# Nanobody mutations against a phage gp6-like head-tail connector protein

The target was the phage gp6-like head-tail connector protein from Clostridia.

Target sequence: MFVTLEEAKGYLRVDSSDEDELILRLMETSDRLILDVTRQPPEELKEYESVVRTAELYVIAYLYEHREEADHKTMTETLKYLFFGIRREIF

Starting nanobody, numbered sequentially rather than by an antibody scheme: EVQLVESGGGLVQPGRSLTLSCAASGFTLDRALAGWYRQAPGKQRELVAAILGDNTNYADSVKGRFTISRDNAKNSIYLQMNSLRPEDTALYYCAAATPREGPLYWGQGTQVTVSS

Predicted starting complex, target first:
């Protein structure tokens, strides 16, 4: 969506390319989760790029730390609070 | 364990400034998703400002007037509120989550009232 591979690696404090493919997959998972949580078409999220970038980084880092034990319910709840200002009532 | 303690709320006149502080204990804010939310009576809780790493985000209604910052040495975040308006009146909450500490944690809130 908005976060680049280099931006994600900078936040994760990863210097090598050994995990690039993994991080790219986490980025894709993050994007899907954000679309599921906000229930907004991608064009609506353009107006909120800054908060979407924050959400992407949070999810990428969470999944990077908790891959086999990630709690999607906890991530979803956290994202709902982050997006309260742009969410629809159907959340 | 994990605690967020807000301070700095109060009654101020329109056009004046106020600084909110939120001190964290039990976890480190330097990589936390942290921010300020507010809830006025009869309204939904809304995001005011958020910070993650070097990224800051603001609600449109406060952009240009409010500034969020983080002091890692004090393990605290701040909200500088300038040019306050009566519609900024609300209970302000500090909230934070880390990649390591899954759920979003909340403070108890500090009241800001803007009135003449």
């Amino acid at each position: 969506m908005f976060v680049t591979l280099e931006e994600a690696k900078g936040y994760l404090r990863v210097d090598s390319s050994d995990e690039d493919e993994l991080i790219l997959r986490l980025m894709e998972t993050s994007d899907r989760l954000i679309l599921d949580v906000t229930r907004q078409p991608p064009e609506e999220l353009k107006e909120y790029e800054s908060v979407v970038r924050t959400a992407e980084l949070y999810v990428i880092a969470y999944l990077y730390e908790h891959r086999e034990e990630a709690d999607h319910k906890t991530m979803t709840e956290t994202l709902k609070y982050l997006f309260f200002g742009i969410r629809r009532e159907i959340f | 364990e994990v605690q967020l303690v807000e301070s700095g709320g109060g009654l101020v006149q329109p056009g004046r400034s106020l600084t909110l502080s939120c001190a964290a204990s039990g976890f480190t804010l330097d990589r936390a998703l942290a921010g300020w939310y507010r809830q006025a009576p009869g309204k939904q809780r809304e995001l005011v400002a958020a910070i993650l790493g070097d990224n800051t985000n603001y609600a449109d209604s406060v952009k240009g007037r409010f500034t969020i910052s983080r002091d890692n040495a004090k393990n605290s975040i701040y909200l500088q509120m300038n040019s306050l308006r009566p519609e900024d009146t609300a209970l302000y909450y500090c909230a934070a989550a880390t990649p390591r500490e899954g759920p979003l944690y909340w403070g108890q809130g500090t009241q800001v009232t803007v009135s003449s």

All structures and outcomes came from computation, not experiment.

## Step 1: L52I

With L52I in place, the binder was predicted to bind better, and this became the working design. In CDR2, both side chains packed against target Tyr11, Thr54, Leu57 and Tyr58. Binder Arg31 gained packing on Tyr11, while binder Thr56 and Asn57 lost hydrogen bonds around target Ser50. The β-branched isoleucine may have fitted this patch better.

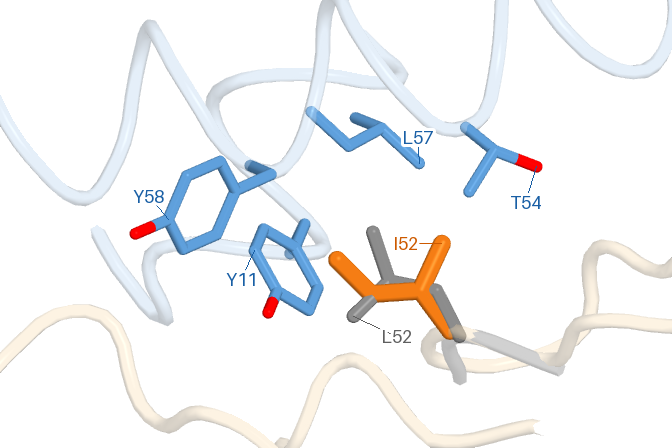
L52I, with the old side chain gray, the new one orange, and target Tyr11, Thr54, Leu57 and Tyr58 blue. Only one of the repeated predictions is pictured each time, with dashes for its possible hydrogen bonds; the text counts only contacts that most of the models share.

## Step 2: I52V

There was reason to expect that I52V weakened binding. Valine still met target Tyr11, Thr54 and Leu57 but no longer reached Tyr58, suggesting that isoleucine's extra carbon mattered. Ile52 stayed.

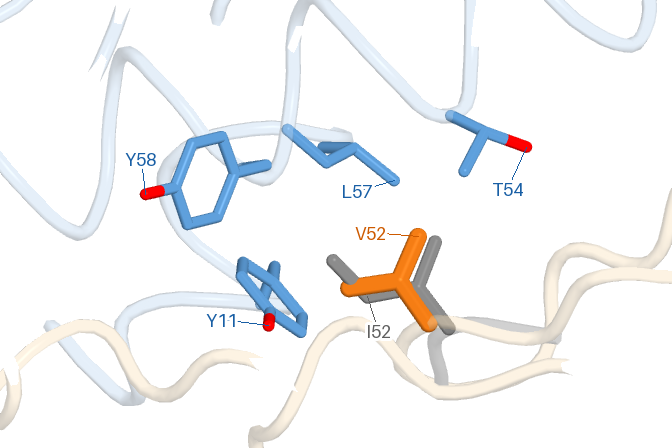
I52V beside target Tyr11, Thr54, Leu57 and Tyr58.

## Step 3: L33I, A50M, N57V, R100Y

In terms of predicted binding, L33I, A50M, N57V and R100Y together were a large setback. The variant could not be placed reliably on the target. Valine could not keep binder Asn57's hydrogen bond to target Thr54, nor tyrosine the salt bridge from CDR3 Arg100 to target Glu65, but no single cause was isolated.

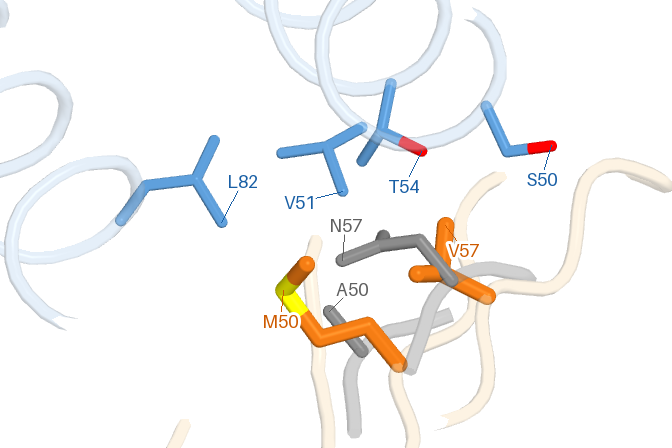
N57V and A50M near target Ser50, Val51, Thr54 and Leu82.

## Step 4: I52L, A97S, E101D, L104P

For I52L, A97S, E101D and L104P, the computed verdict was strongly destabilizing for binding. No dependable complex emerged. Leu52 had been tolerated in the starting binder, which implicated the CDR3 mutations as a group. Among them, proline replaced a leucine that lay against target Tyr81.

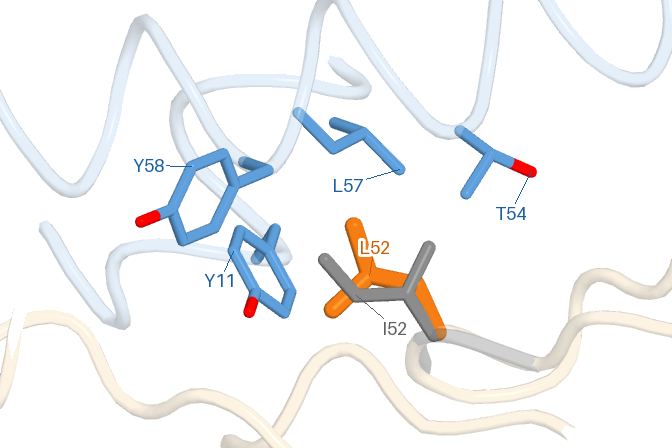
I52L, laid onto the earlier pose, with target Tyr11, Thr54, Leu57 and Tyr58.

## Step 5: D30S, I52L, T56S, L104P

The variant with D30S, I52L, T56S and L104P was expected to bind far more weakly than the working design. Its placement was uncertain. It lacked both the CDR1 aspartate that paired with target Arg13 and the leucine that met target Tyr81, and either might have mattered.

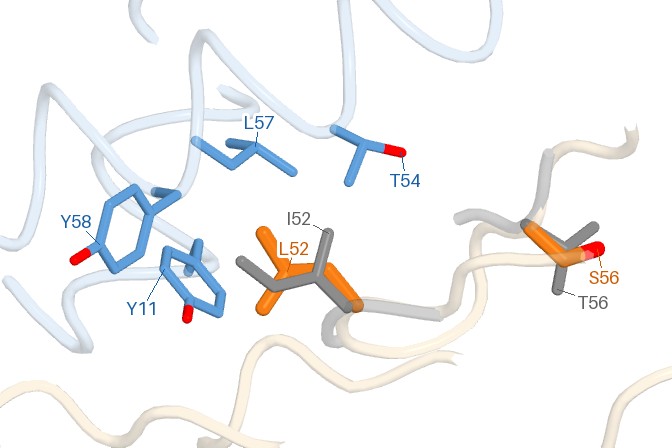
I52L and T56S, laid onto the earlier pose, with target Tyr11, Thr54, Leu57 and Tyr58.

## Step 6: L33Y

After L33Y, the binder showed a large loss in predicted affinity. Leu33 in CDR1 had rested against target Tyr58, whereas the variant found no convincing binding mode. The bulkier ring may not have fitted.

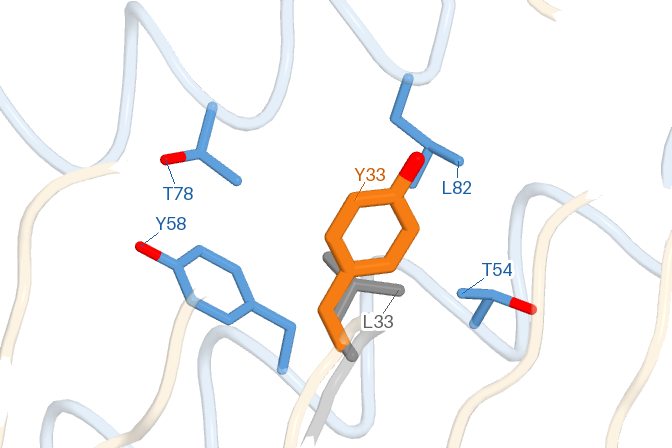
L33Y among target Thr54, Tyr58, Thr78 and Leu82.

## Step 7: D30G, L33I, N55P, L104D

With D30G, L33I, N55P and L104D in place, predicted binding was far worse. No reliable structure was available to explain it. Possible costs included removing the charge partner of target Arg13 and putting a carboxylate where leucine had covered target Tyr81.

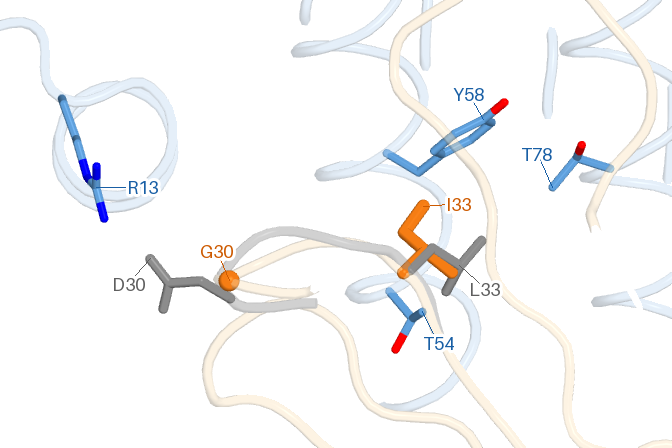
L33I and D30G, laid onto the earlier pose, with target Arg13, Thr54, Tyr58 and Thr78.

## Step 8: N57G

There was reason to expect stronger binding from N57G, and it was carried forward. The CDR2 asparagine had packed against target Ser50 and Val51 and hydrogen-bonded to Thr54, all of which glycine only grazed. Framework Leu47 now reached target Val51 and binder Asn55 hydrogen-bonded to target Arg53, although binder Tyr37 lost its bond to the backbone of target Tyr81. Removing the side chain perhaps let its neighbors settle closer.

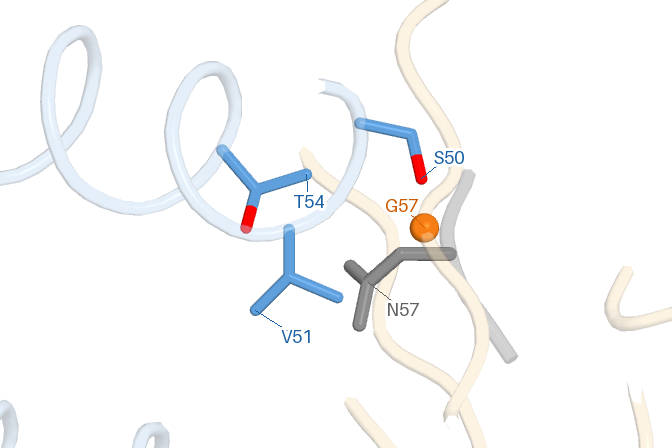
N57G opposite target Ser50, Val51 and Thr54.

## Step 9: R31D

In terms of modelled binding, R31D was a step backward. This CDR1 position kept its packing and its own backbone hydrogen bond to target Tyr11, but lost a bond to that residue's backbone and its contact with target Arg13. Although aspartate removed a like-charge pairing with Arg13, it formed no salt bridge, and the one from binder Asp30 disappeared. These losses may have outweighed the relief from repulsion.

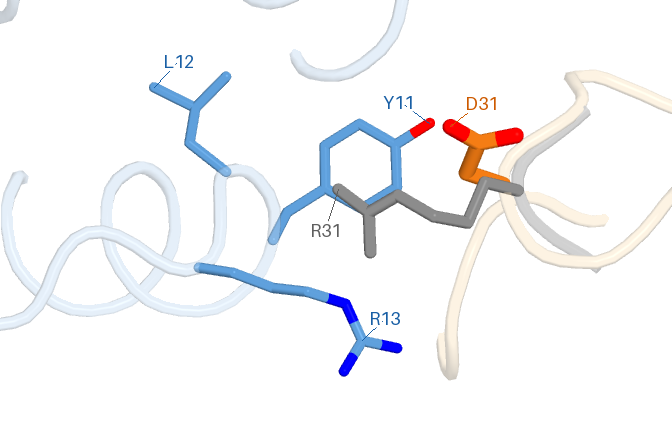
R31D beside target Tyr11, Leu12 and Arg13.

## Step 10: R31M, D54S, N55S, T56I

Together, R31M, D54S, N55S and T56I were computed to stabilize binding, and all entered the working design. Binder Met31 kept the backbone hydrogen bond and packing with target Tyr11, without holding a positive charge near target Arg13. In CDR2, position 54 still had no steady contact, Ser55 gave up the hydrogen bond to target Arg53, and position 56 remained peripheral. Neutral packing at position 31 was a plausible explanation, but it was not tested alone.

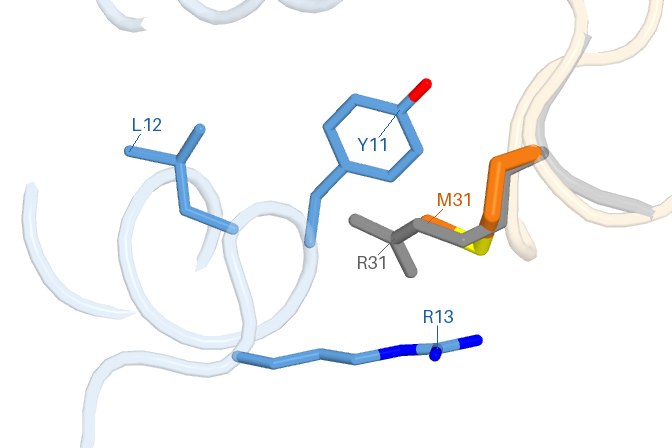
R31M beside target Tyr11, Leu12 and Arg13.

## Step 11: A97F

The A97F variant was expected to bind much more weakly. Alanine and phenylalanine at this CDR3 position both contacted target Tyr58, so the contacts did not explain the drop. The ring, which found no new partner, may have crowded the site.

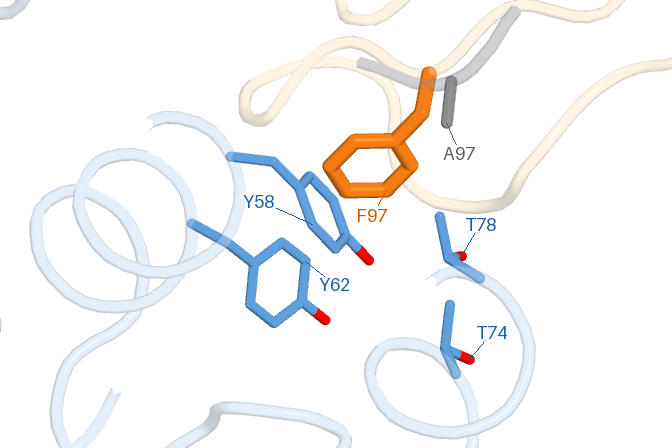
A97F among target Tyr58, Tyr62, Thr74 and Thr78.

## Step 12: L33I

After L33I, predicted affinity fell below that of the working design. Isoleucine kept leucine's contact with target Tyr58 and added Thr54 and Leu82, while binder Arg100 gained packing against target Glu65. The contacts did not account for the loss: touching more residues was no guarantee of a better fit.

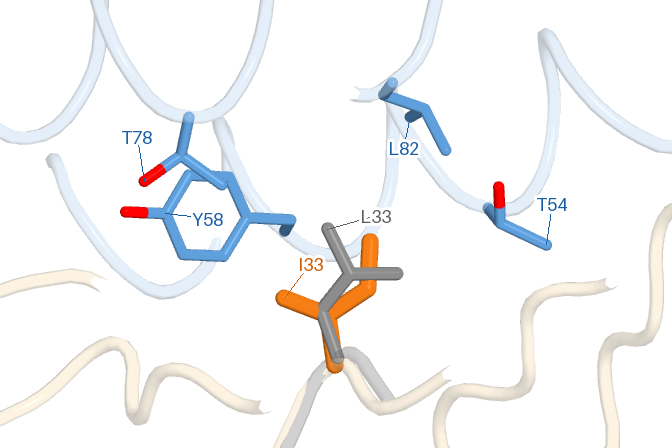
L33I among target Thr54, Tyr58, Thr78 and Leu82.

## Step 13: L33K

With L33K in place, the binder was predicted to bind far worse. It had no trustworthy position on the target. Where leucine had met target Tyr58, lysine would probably have had to shed water from its charge without an acidic partner.

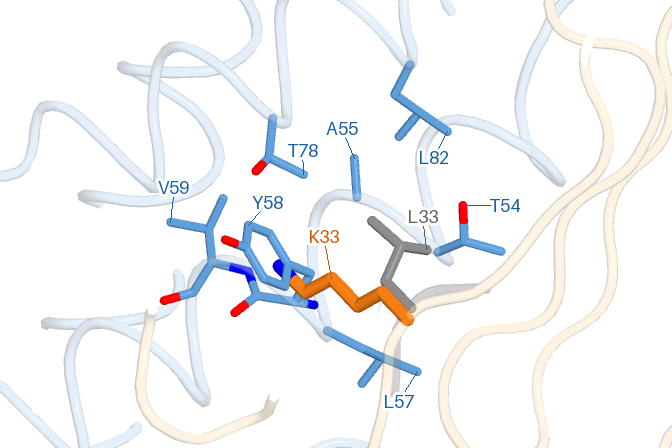
L33K, laid onto the earlier pose, with target residues including Thr54, Tyr58 and Leu82.

## Step 14: I52P

There was reason to expect much weaker binding from I52P. Isoleucine had bridged target Tyr11, Thr54, Leu57 and Tyr58, and the variant gave no credible complex. Proline has less reach and no backbone NH, so it may have disturbed both that packing and the shape of CDR2.

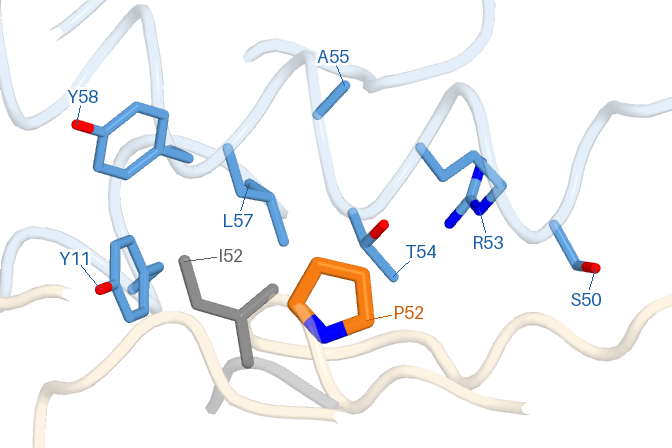
I52P, laid onto the earlier pose, with target residues including Tyr11, Thr54, Leu57 and Tyr58.

## Step 15: P99M

In terms of computed binding, P99M was a large step backward. Methionine retained proline's packing against target Tyr58, Ala61 and Tyr62 and added a backbone hydrogen bond to His66, leaving the result unexplained by contacts. Proline's rigidity may have helped hold CDR3 in shape.

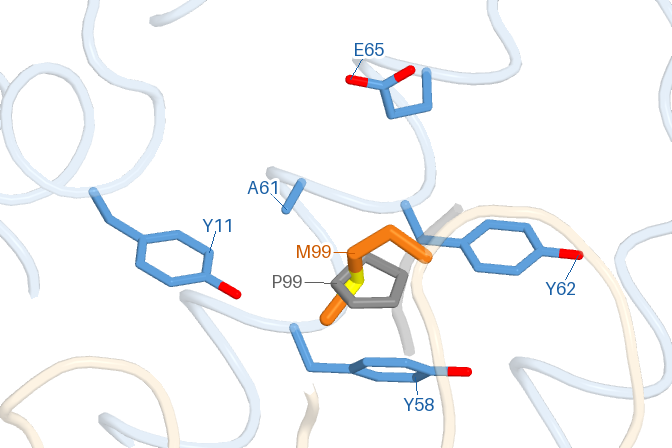
P99M near target Tyr11, Tyr58, Ala61, Tyr62 and Glu65.

## Step 16: S55L, G57S, A97Y, G102L

For S55L, G57S, A97Y and G102L, the prediction was a severe destabilization of binding. The new contacts could not be assigned. Each mutation enlarged a small residue near the target, and the tyrosine at position 97, facing target Tyr58, recalled A97F, but their effects were not separated.

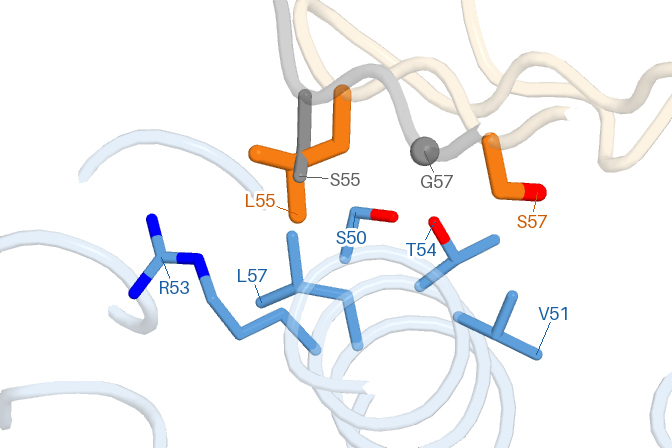
S55L and G57S near target Ser50, Val51, Arg53, Thr54 and Leu57.

## Step 17: G57S

The G57S variant was expected to bind about as tightly as the working design, which kept Gly57. Unlike glycine, serine packed against target Ser50 and Val51 and hydrogen-bonded to both. Binder Leu33 gained contact with target Leu82, but binder Leu47 lost Val51, so gains and losses perhaps cancelled.

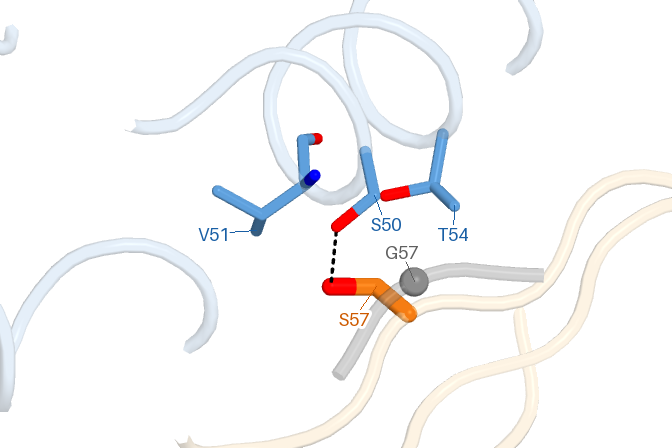
G57S opposite target Ser50, Val51 and Thr54.

## Step 18: D30L, Y58R, A97K, L104Q

After D30L, Y58R, A97K and L104Q, the binder's predicted affinity dropped sharply. Its orientation was unresolved. Binder Asp30 and Tyr58 had been marginal, whereas Ala97 had met the target's own Tyr58, and Leu104 had met target Thr78 and Tyr81. Polar replacements at these packing positions may have contributed.

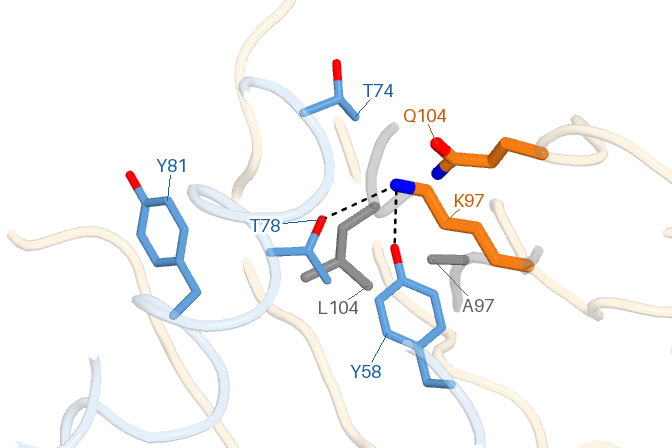
A97K and L104Q near target Tyr58, Thr74, Thr78 and Tyr81.

## Step 19: L33I, G57H, R100H, E101Q

With L33I, G57H, R100H and E101Q in place, modelled binding was far worse. No well-defined complex formed. L33I alone had cost less, which suggested a role for the others. Histidine replaced both the glycine beside target Val51 and the arginine whose backbone bonded to target His66, while binder Glu101 had had no steady partner.

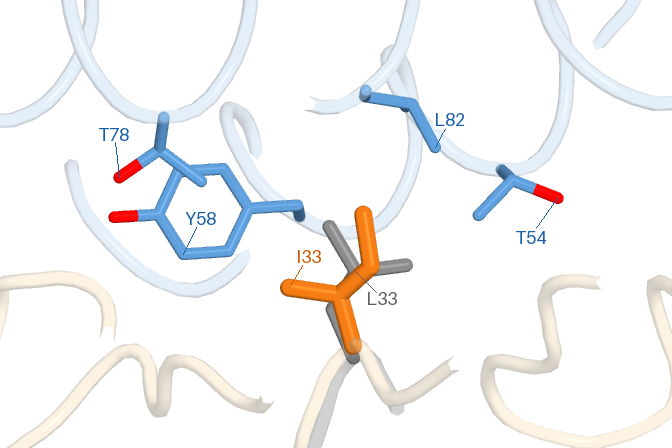
L33I among target Thr54, Tyr58, Thr78 and Leu82.

## The final design

The best design came from step 10 and carried R31M, L52I, D54S, N55S, T56I and N57G. It was predicted to bind far better than the start, with moderate confidence in its interface.

Final sequence: EVQLVESGGGLVQPGRSLTLSCAASGFTLDMALAGWYRQAPGKQRELVAAIIGSSIGYADSVKGRFTISRDNAKNSIYLQMNSLRPEDTALYYCAAATPREGPLYWGQGTQVTVSS

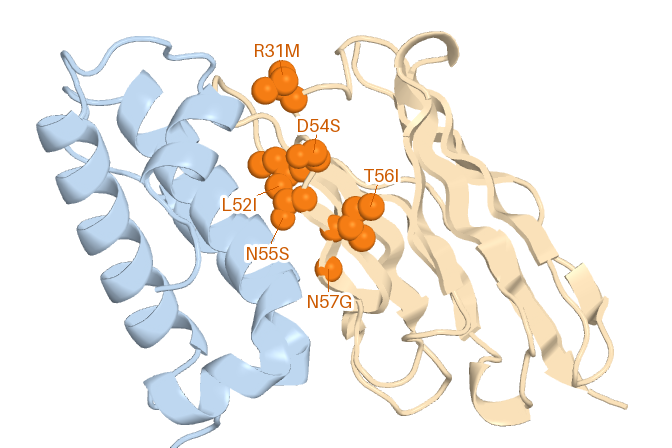
The final complex, with the target pale blue, the binder pale orange and the mutated side chains as orange spheres.

## What the predictions favored

The predictions favored nonpolar packing around the target's tyrosines. Binder Leu33, Ile52, Ala97 and Pro99 surrounded target Tyr58, binder Met31 and Ile52 met target Tyr11, and binder Tyr37, Leu104 and Trp106 covered target Tyr81. Binder Leu47 added packing against target Val51 and Leu82, and the backbone of binder Arg100 bonded to target His66.

Shape appeared to matter most around target Tyr58, where the preferred binder residues were leucine at 33, isoleucine at 52, alanine at 97 and proline at 99. Glycine or serine suited position 57, and methionine at 31 was supported only as part of a group. The predictions argued against an aromatic ring at 33 or 97, lysine or isoleucine at 33, valine or proline at 52, aspartate at 31 and methionine at 99, even where the mutation added contacts.